# Fitting a nanobody to an acyl-CoA-binding protein homolog

The site on this acyl-CoA-binding protein homolog from Opiinae poses a mixed chemical problem. Its mostly helical surface sets nonpolar side chains among charged ones, so a binder must cover the former without stranding the latter.

Target sequence: MSLDQDFLKAAESVRNLAKRLLEVDALEFYALYKQATFGDINIERSSAKDHPAKAKWDQWNKKKGMSKDDAKKAYISFVNSTLPKYK

Starting nanobody: QVQLVESGGGLVQAGDSLRLSCAASGRTFSLKAMGWFRQAPGKERERVASIYIFLDITDYADSVKGRFTISRDNAKRTLYLQMNTLKPEDTAVYYCAASTGEDYTYWGQGTQVTVSS

Predicted complex (target, then binder):
């Protein structure tokens, strides 16, 4: 119905797949989700102490400049294009 | 190999809070998920909460939603379970677990949580 409702439904689909996701797909879902909910990354890379934290920081940083609404649309699109790979 | 060590269990009263810790060591770079499980006497082990490391998404058993919070300190390689509003039904041995794939294959020794009424 609304963009926000579609976004939340898409996020629930990712949650149901969480344990099966390849790292590259998990990082993209993470980054788009953070951009959609918080906007541009606002933490220093130096605060990321290990590989997962650095990888998450780097992926979110790539979304810098994308509006929250555009990030929601991109998230929904990525769920729709990615979900069949895991069925 | 990944080694997991739980701490923070104990005897508390109903309504109290308790925080469990799980220190992870070894080859932790391949972990995809961590979680807390519990087993009460005479019952099967059940999942309490999970965190998916690269997604930063959490999932909870219905019985603990709104009362328990799973979190992870990446710098310390430590998993936490904040348990609020504890009930006698939460009495169990609590296990930390970790996964590199679809199944949890690394387990701690467990820490006892006892909630008296």
């Amino acid at each position: 119905m609304s963009l926000d409702q579609d976004f939340l439904k898409a996020a629930e689909s990712v949650r149901n797949l969480a344990k099966r996701l390849l790292e590259v797909d998990a990082l993209e879902f993470y980054a788009l989700y953070k951009q959609a909910t918080f906007g541009d990354i606002n933490i220093e890379r130096s605060s990321a102490k290990d590989h997962p934290a650095k990888a998450k920081w780097d992926q979110w940083n790539k979304k810098k400049g994308m509006s929250k609404d555009d990030a929601k649309k991109a998230y929904i699109s990525f769920v729709n294009s990615t979900l069949p790979k895991y069925k | 190999q990944v080694q997991l060590v739980e701490s923070g269990g104990g005897l508390v009263q109903a309504g109290d809070s308790l925080r469990l810790s799980c220190a992870a060591s070894g080859r932790t770079f391949s972990l995809k998920a961590m979680g807390w499980f519990r087993q009460a006497p005479g019952k099967e082990r059940e999942r309490v909460a999970s965190i998916y490391i690269f997604l930063d998404i959490t999932d909870y058993a219905d019985s603990v939603k709104g009362r328990f919070t799973i979190s992870r300190d990446n710098a310390k390689r430590t998993l936490y379970l904040q348990m609020n509003t504890l009930k006698p039904e939460d009495t169990a041995v609590y296990y930390c677990a970790a996964s590199t794939g679809e199944d949890y294959t690394y387990w701690g020794q467990g820490t006892q949580v006892t909630v008296s009424s």

Every structure and outcome here is computed, and none is measured. Residues are numbered sequentially, without an antibody scheme. The starting nanobody binds in the model mainly through its CDR2 loop, Tyr52 to Thr58. Each mutant is compared with the baseline, the best design so far.

## Y52T and F54K

Q: What happens when threonine and lysine replace two CDR2 aromatics?

A: Predicted affinity falls sharply. In the baseline, Tyr52 rests on target Ala18 and Lys19, and Phe54 on target Glu23, Leu27, His51 and Pro52. The mutant has no reliable pose, perhaps because it gives up this ring packing.

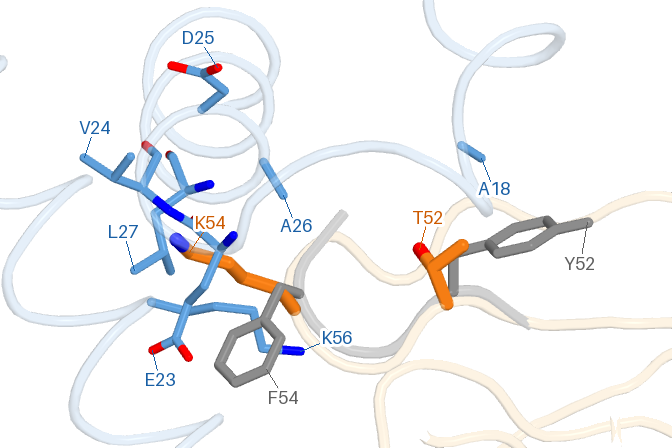
F54K and Y52T overlaid on the baseline pose near target Ala18, Glu23 and Leu27, with old side chains gray, new ones orange and target residues blue. In every panel, a dashed line is a polar contact in that particular model; the text counts only contacts that most of the models share.

## F54Y and T100S

Q: What do an added hydroxyl in CDR2 and a deleted methyl in CDR3 do?

A: Predicted affinity stays about level, and the baseline stands. Tyr54 keeps the old ring's contacts except target His51, while neither residue at 100 steadily touches the target. Binder Glu102 gains a backbone hydrogen bond to target Lys19 and a salt bridge with target Arg20, without evident benefit.

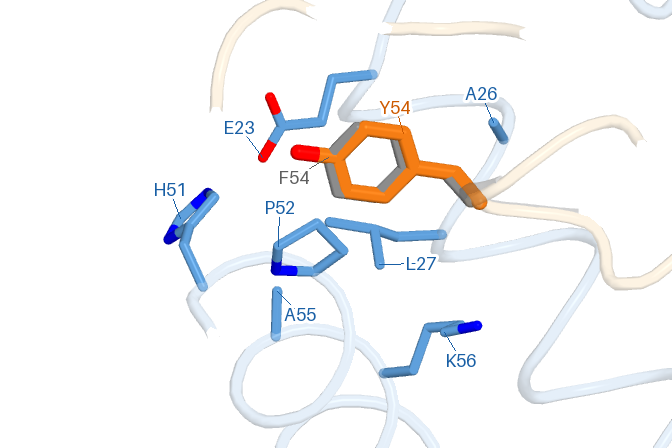
F54Y beside target Glu23, Leu27, His51 and Pro52.

## I53Q and D56M

Q: How does CDR2 respond to a polar residue at 53 and a nonpolar one at 56?

A: The modelled interaction gets much weaker. Ile53 packs against target Pro52 and makes a backbone hydrogen bond to target Lys56. Asp56 pairs with that lysine and touches target Tyr30. Methionine cannot form the salt bridge, but with the pose unresolved, either edit could be responsible.

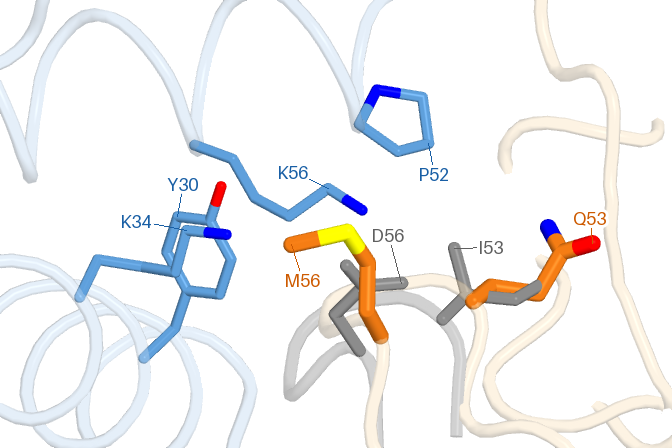
D56M and I53Q overlaid on the baseline pose near target Tyr30, Pro52 and Lys56.

## L55W and D59K

Q: What follows from a larger residue at 55 and a charge reversal at 59?

A: The predicted effect is strongly negative, with no dependable pose. Leu55 nestles among target Val14, Ala18, Leu21 and Ala26, where tryptophan may not fit. Asp59 only grazes target Arg15, which lysine could repel.

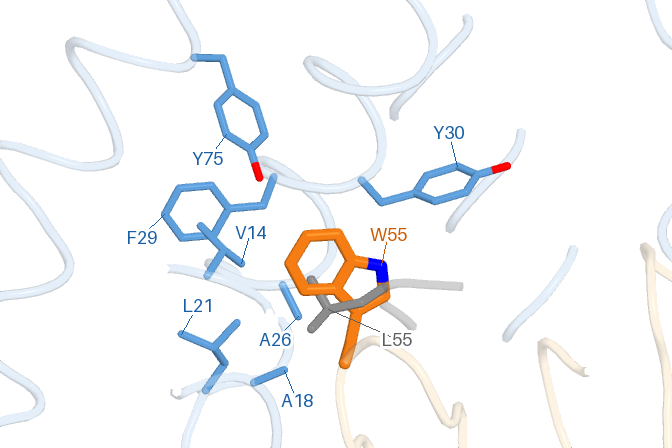
L55W among target Val14, Ala18, Leu21 and Ala26.

## F54W and L55P

Q: How do tryptophan and proline fare side by side in CDR2?

A: This mutant is predicted to bind far more weakly, and its placement is uncertain. Tryptophan needs more room than Phe54 beside target Leu27. Proline removes leucine's reach and a backbone NH, possibly reshaping the loop.

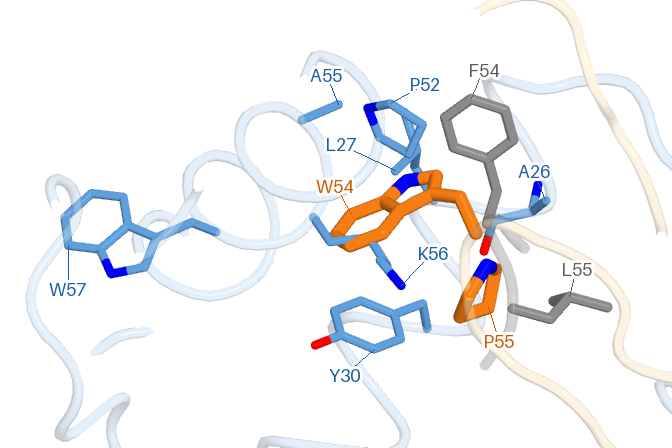
F54W and L55P overlaid on the baseline pose near target Ala26, Leu27 and Pro52.

## L55F and D56N

Q: What about a ring at 55 and an amide at 56?

A: Predicted affinity drops steeply, and no clear pose emerges. Phenylalanine may crowd leucine's niche by target Ala26, while asparagine keeps aspartate's shape but lacks the charge that attracts target Lys56.

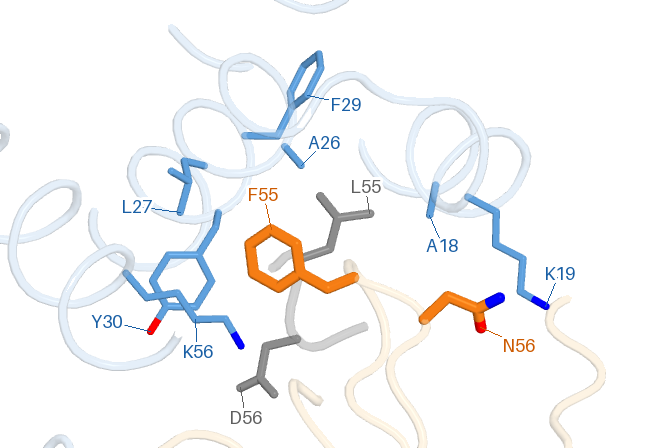
L55F and D56N near target Ala18, Ala26, Tyr30 and Lys56.

## I53V and I57F

Q: What if one CDR2 isoleucine shrinks and the other becomes aromatic?

A: The predicted effect is about neutral, so neither edit is kept. Val53 preserves isoleucine's contacts, and Phe57 adds target Val14 to the existing contact with target Arg15. Binder Ala33, Leu55 and Asp56 gain target Lys19, Tyr30 and Lys34, respectively, but Leu55 loses target Leu21.

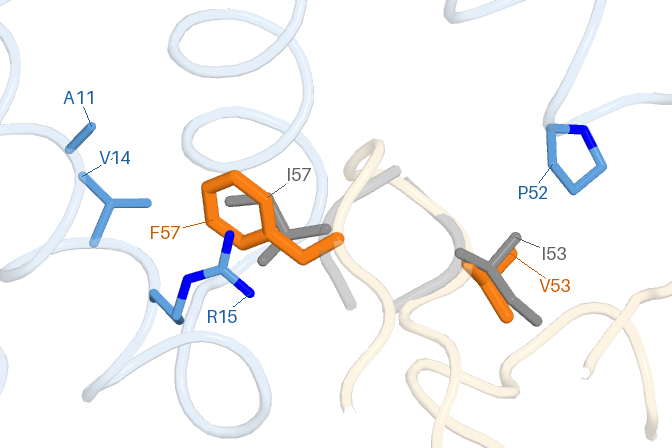
I57F and I53V with target Val14, Arg15 and Pro52.

## L55Y and I57Y

Q: How do two tyrosines compare with these aliphatic residues?

A: The modelled interaction weakens greatly, leaving no trustworthy pose. Ile57's place beside target Arg15 has already accepted a ring, so suspicion leans toward Tyr55, which brings bulk and a hydroxyl to leucine's nonpolar niche.

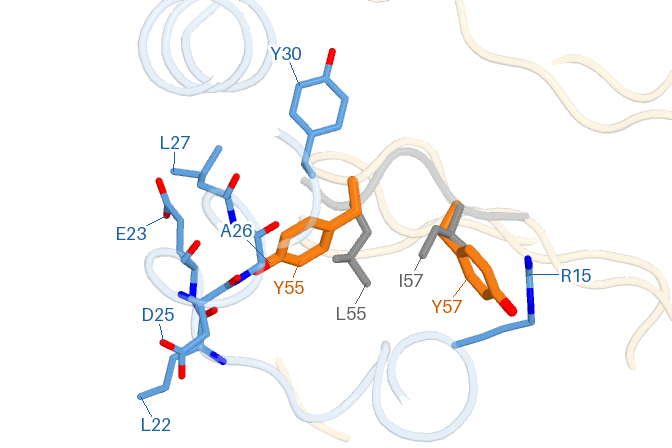
L55Y and I57Y overlaid on the baseline pose near target Arg15, Ala26 and Tyr30.

## F54N and T58I

Q: What comes of making 54 polar and 58 nonpolar?

A: Much weaker binding is predicted, without a settled pose. Asparagine offers little to replace Phe54's packing on target Leu27 and Pro52. Thr58 hydrogen-bonds to target Arg15 through backbone, so isoleucine's contribution is unclear.

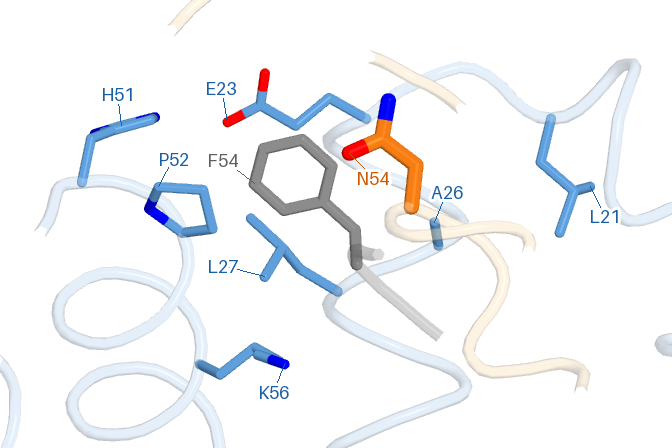
F54N overlaid on the baseline pose near target Leu27, His51 and Pro52.

## F54P and I57L

Q: What do proline at 54 and an isomer swap at 57 do?

A: Predicted affinity falls a long way, and the docking is unreliable. Leucine is a mild change beside target Arg15. Proline seems the likelier cause, since it constrains the loop and removes the ring covering target Leu27.

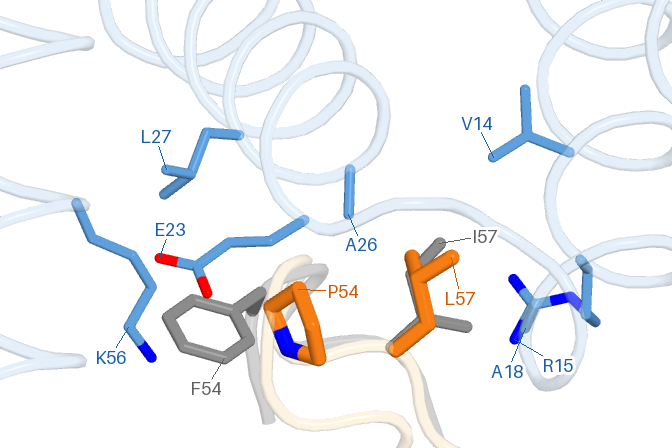
F54P and I57L overlaid on the baseline pose near target Arg15, Glu23 and Leu27.

## Y52W and T58I

Q: How does a larger ring at 52 combine with isoleucine at 58?

A: The predicted effect is negative, though milder than the earlier losses. Tryptophan might retain some of tyrosine's packing on target Ala18 and Lys19, but the pose is too uncertain to tell, or to judge the bond from 58 to target Arg15.

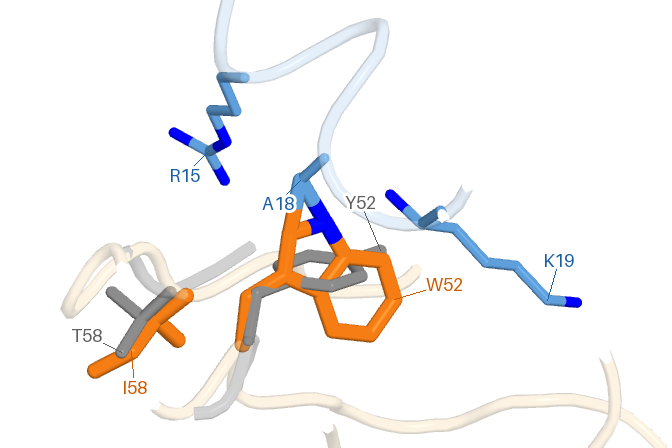
Y52W and T58I beside target Arg15, Ala18 and Lys19.

## L55T and D56N

Q: What happens with small, neutral polar residues at 55 and 56?

A: The modelled interaction becomes far weaker and lacks a convincing pose. Threonine would bring a hydroxyl to target Leu21 and Ala26, where leucine offers only hydrocarbon. Asparagine again removes the charge facing target Lys56.

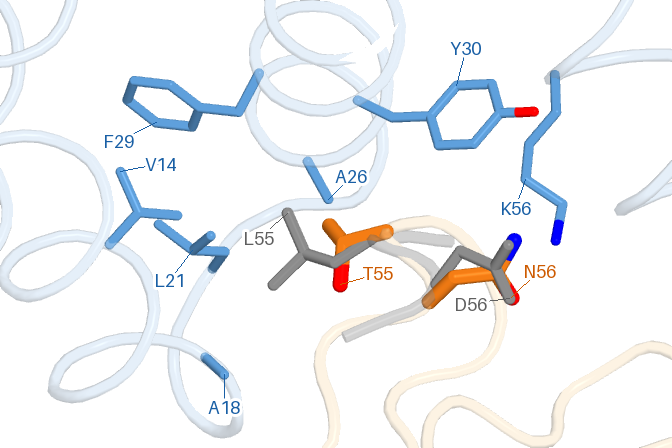
L55T and D56N overlaid on the baseline pose near target Leu21, Ala26 and Lys56.

## D56S and D59F

Q: What results from replacing both CDR2 aspartates?

A: The mutant is predicted to bind much more weakly and cannot be placed reliably. Serine gives up the salt bridge to target Lys56, and phenylalanine removes an acid near target Arg15. Both may make this basic surface less attractive.

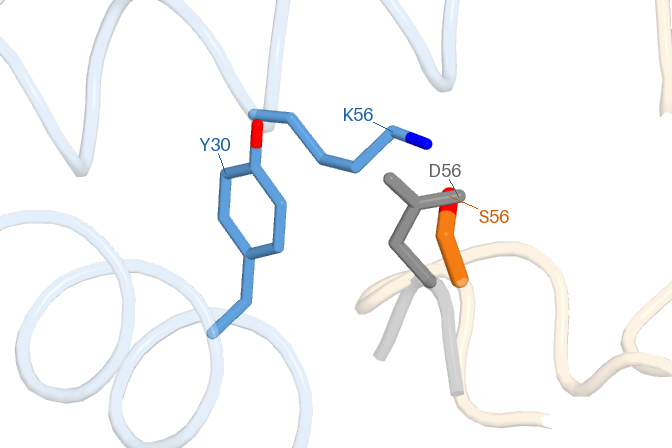
D56S overlaid on the baseline pose near target Tyr30 and Lys56.

## L55V and E102R

Q: What do a shorter residue at 55 and a CDR3 charge reversal do?

A: Predicted affinity rises sharply, and this mutant becomes the baseline. Val55 keeps target Leu21 and Ala26 but releases Val14 and Ala18, which binder Ile57 now covers. The smaller residue may let the loop settle better. Glu102 only brushes target Lys19 and Arg20, whereas Arg102 packs against Arg20 despite their like charges. These contacts do not show which edit deserves the credit.

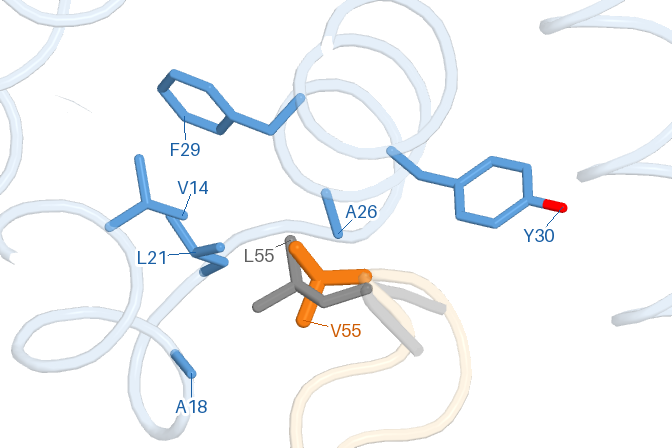
L55V among target Val14, Ala18, Leu21 and Ala26.

## F54I and I57M

Q: On this baseline, how do isoleucine at 54 and methionine at 57 fare?

A: The mutant is predicted to bind more tightly, and both edits carry forward. Ile54 keeps target Leu27 and Pro52, leaves Glu23 and His51, and adds Ala26, a more uniformly nonpolar setting. Flexible Met57 retains target Val14 and Arg15 while trading Ala18 for Ala11.

In CDR1, binder Lys32 gains a salt bridge with target Glu23. Meanwhile, Ile53 loses its packing on target Pro52, and Asp56 loses its salt bridge to target Lys56, so that pairing appears dispensable here.

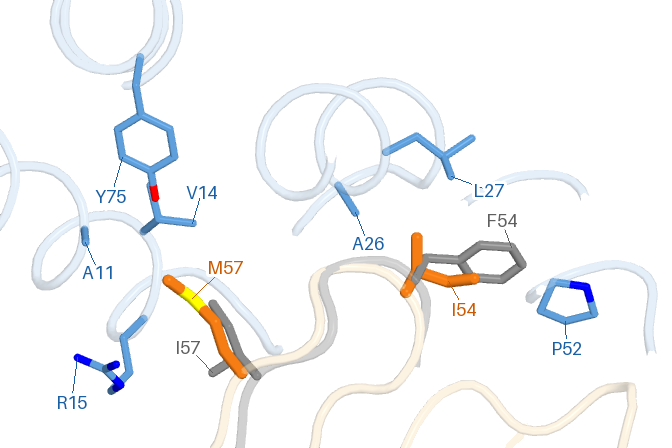
F54I and I57M with target Ala11, Val14, Arg15, Ala26, Leu27 and Pro52.

## I53Y and I54F

Q: What happens with adjacent aromatics at 53 and 54?

A: The predicted effect is strongly negative, with no secure pose. The baseline has Ile53 backbone-bonded to target Lys56 and Ile54 on target Ala26, Leu27 and Pro52. Phe54 is accommodated in earlier designs, so Tyr53 or the combined bulk may be the trouble.

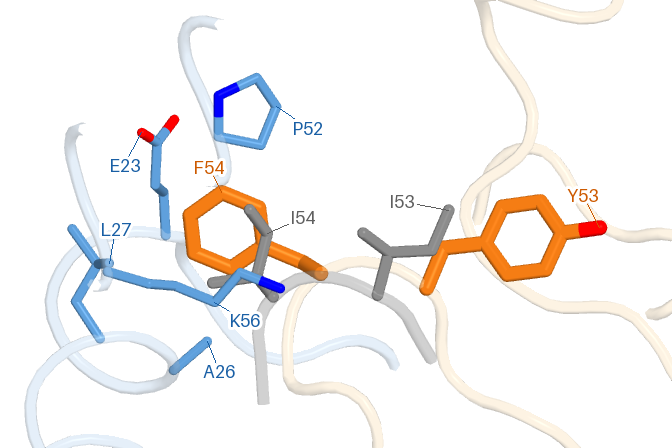
I54F and I53Y near target Leu27, Pro52 and Lys56.

## F29G and I54N

Q: What do glycine in CDR1 and asparagine at 54 do?

A: The modelled interaction gets much weaker, and the pose is indeterminate. Phe29 scarcely reaches target Asp50 and Pro52, though glycine could loosen its loop. Asparagine again puts a polar group against the nonpolar patch around target Leu27.

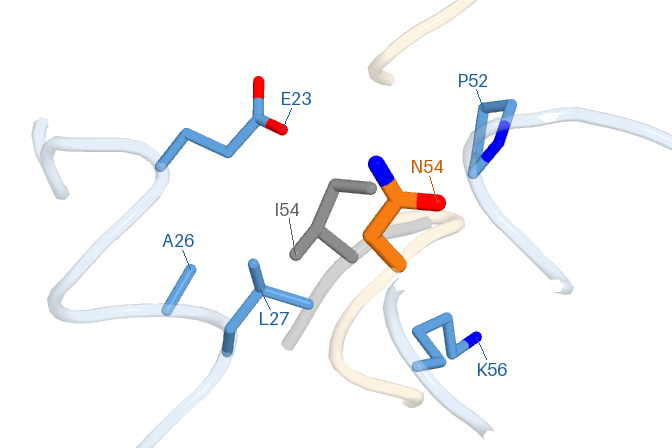
I54N overlaid on the baseline pose near target Ala26, Leu27 and Pro52.

## What this target wants

The best design carries F54I, L55V, I57M and E102R. It is predicted to bind far more tightly than the start, with moderate confidence in its interface.

Final nanobody: QVQLVESGGGLVQAGDSLRLSCAASGRTFSLKAMGWFRQAPGKERERVASIYIIVDMTDYADSVKGRFTISRDNAKRTLYLQMNTLKPEDTAVYYCAASTGRDYTYWGQGTQVTVSS

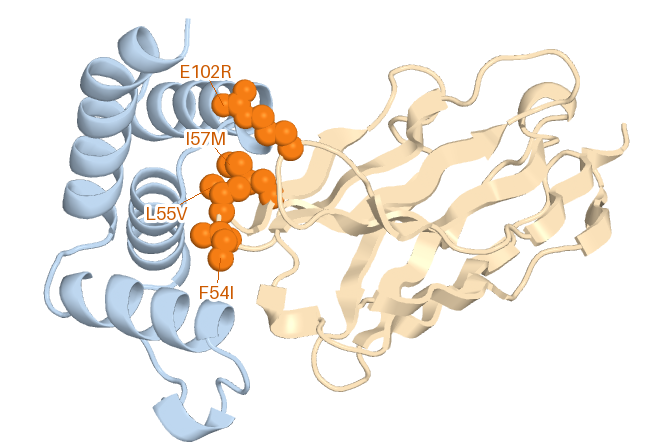
The final complex, with the target pale blue, the binder pale orange and side chains that differ from the start as orange spheres.

Because edits come in pairs, preferences at single positions remain inferences. The predictions favor a compact, nonpolar CDR2 core: isoleucine at 54 on target Ala26, Leu27 and Pro52; valine at 55 on target Leu21 and Ala26; and methionine at 57 along target Ala11, Val14 and Arg15.

Around it, they favor keeping Tyr52 on target Ala18 and Lys19, an aliphatic residue at 53, Asp56 against target Tyr30, Thr58 and Asp59 by target Arg15, and Lys32 opposite target Glu23. Arg102 accompanies the largest gain, but its own value is unknown.

They disfavor aromatics or threonine at 55, lysine, asparagine or tryptophan at 54, proline at either, and replacing Asp56.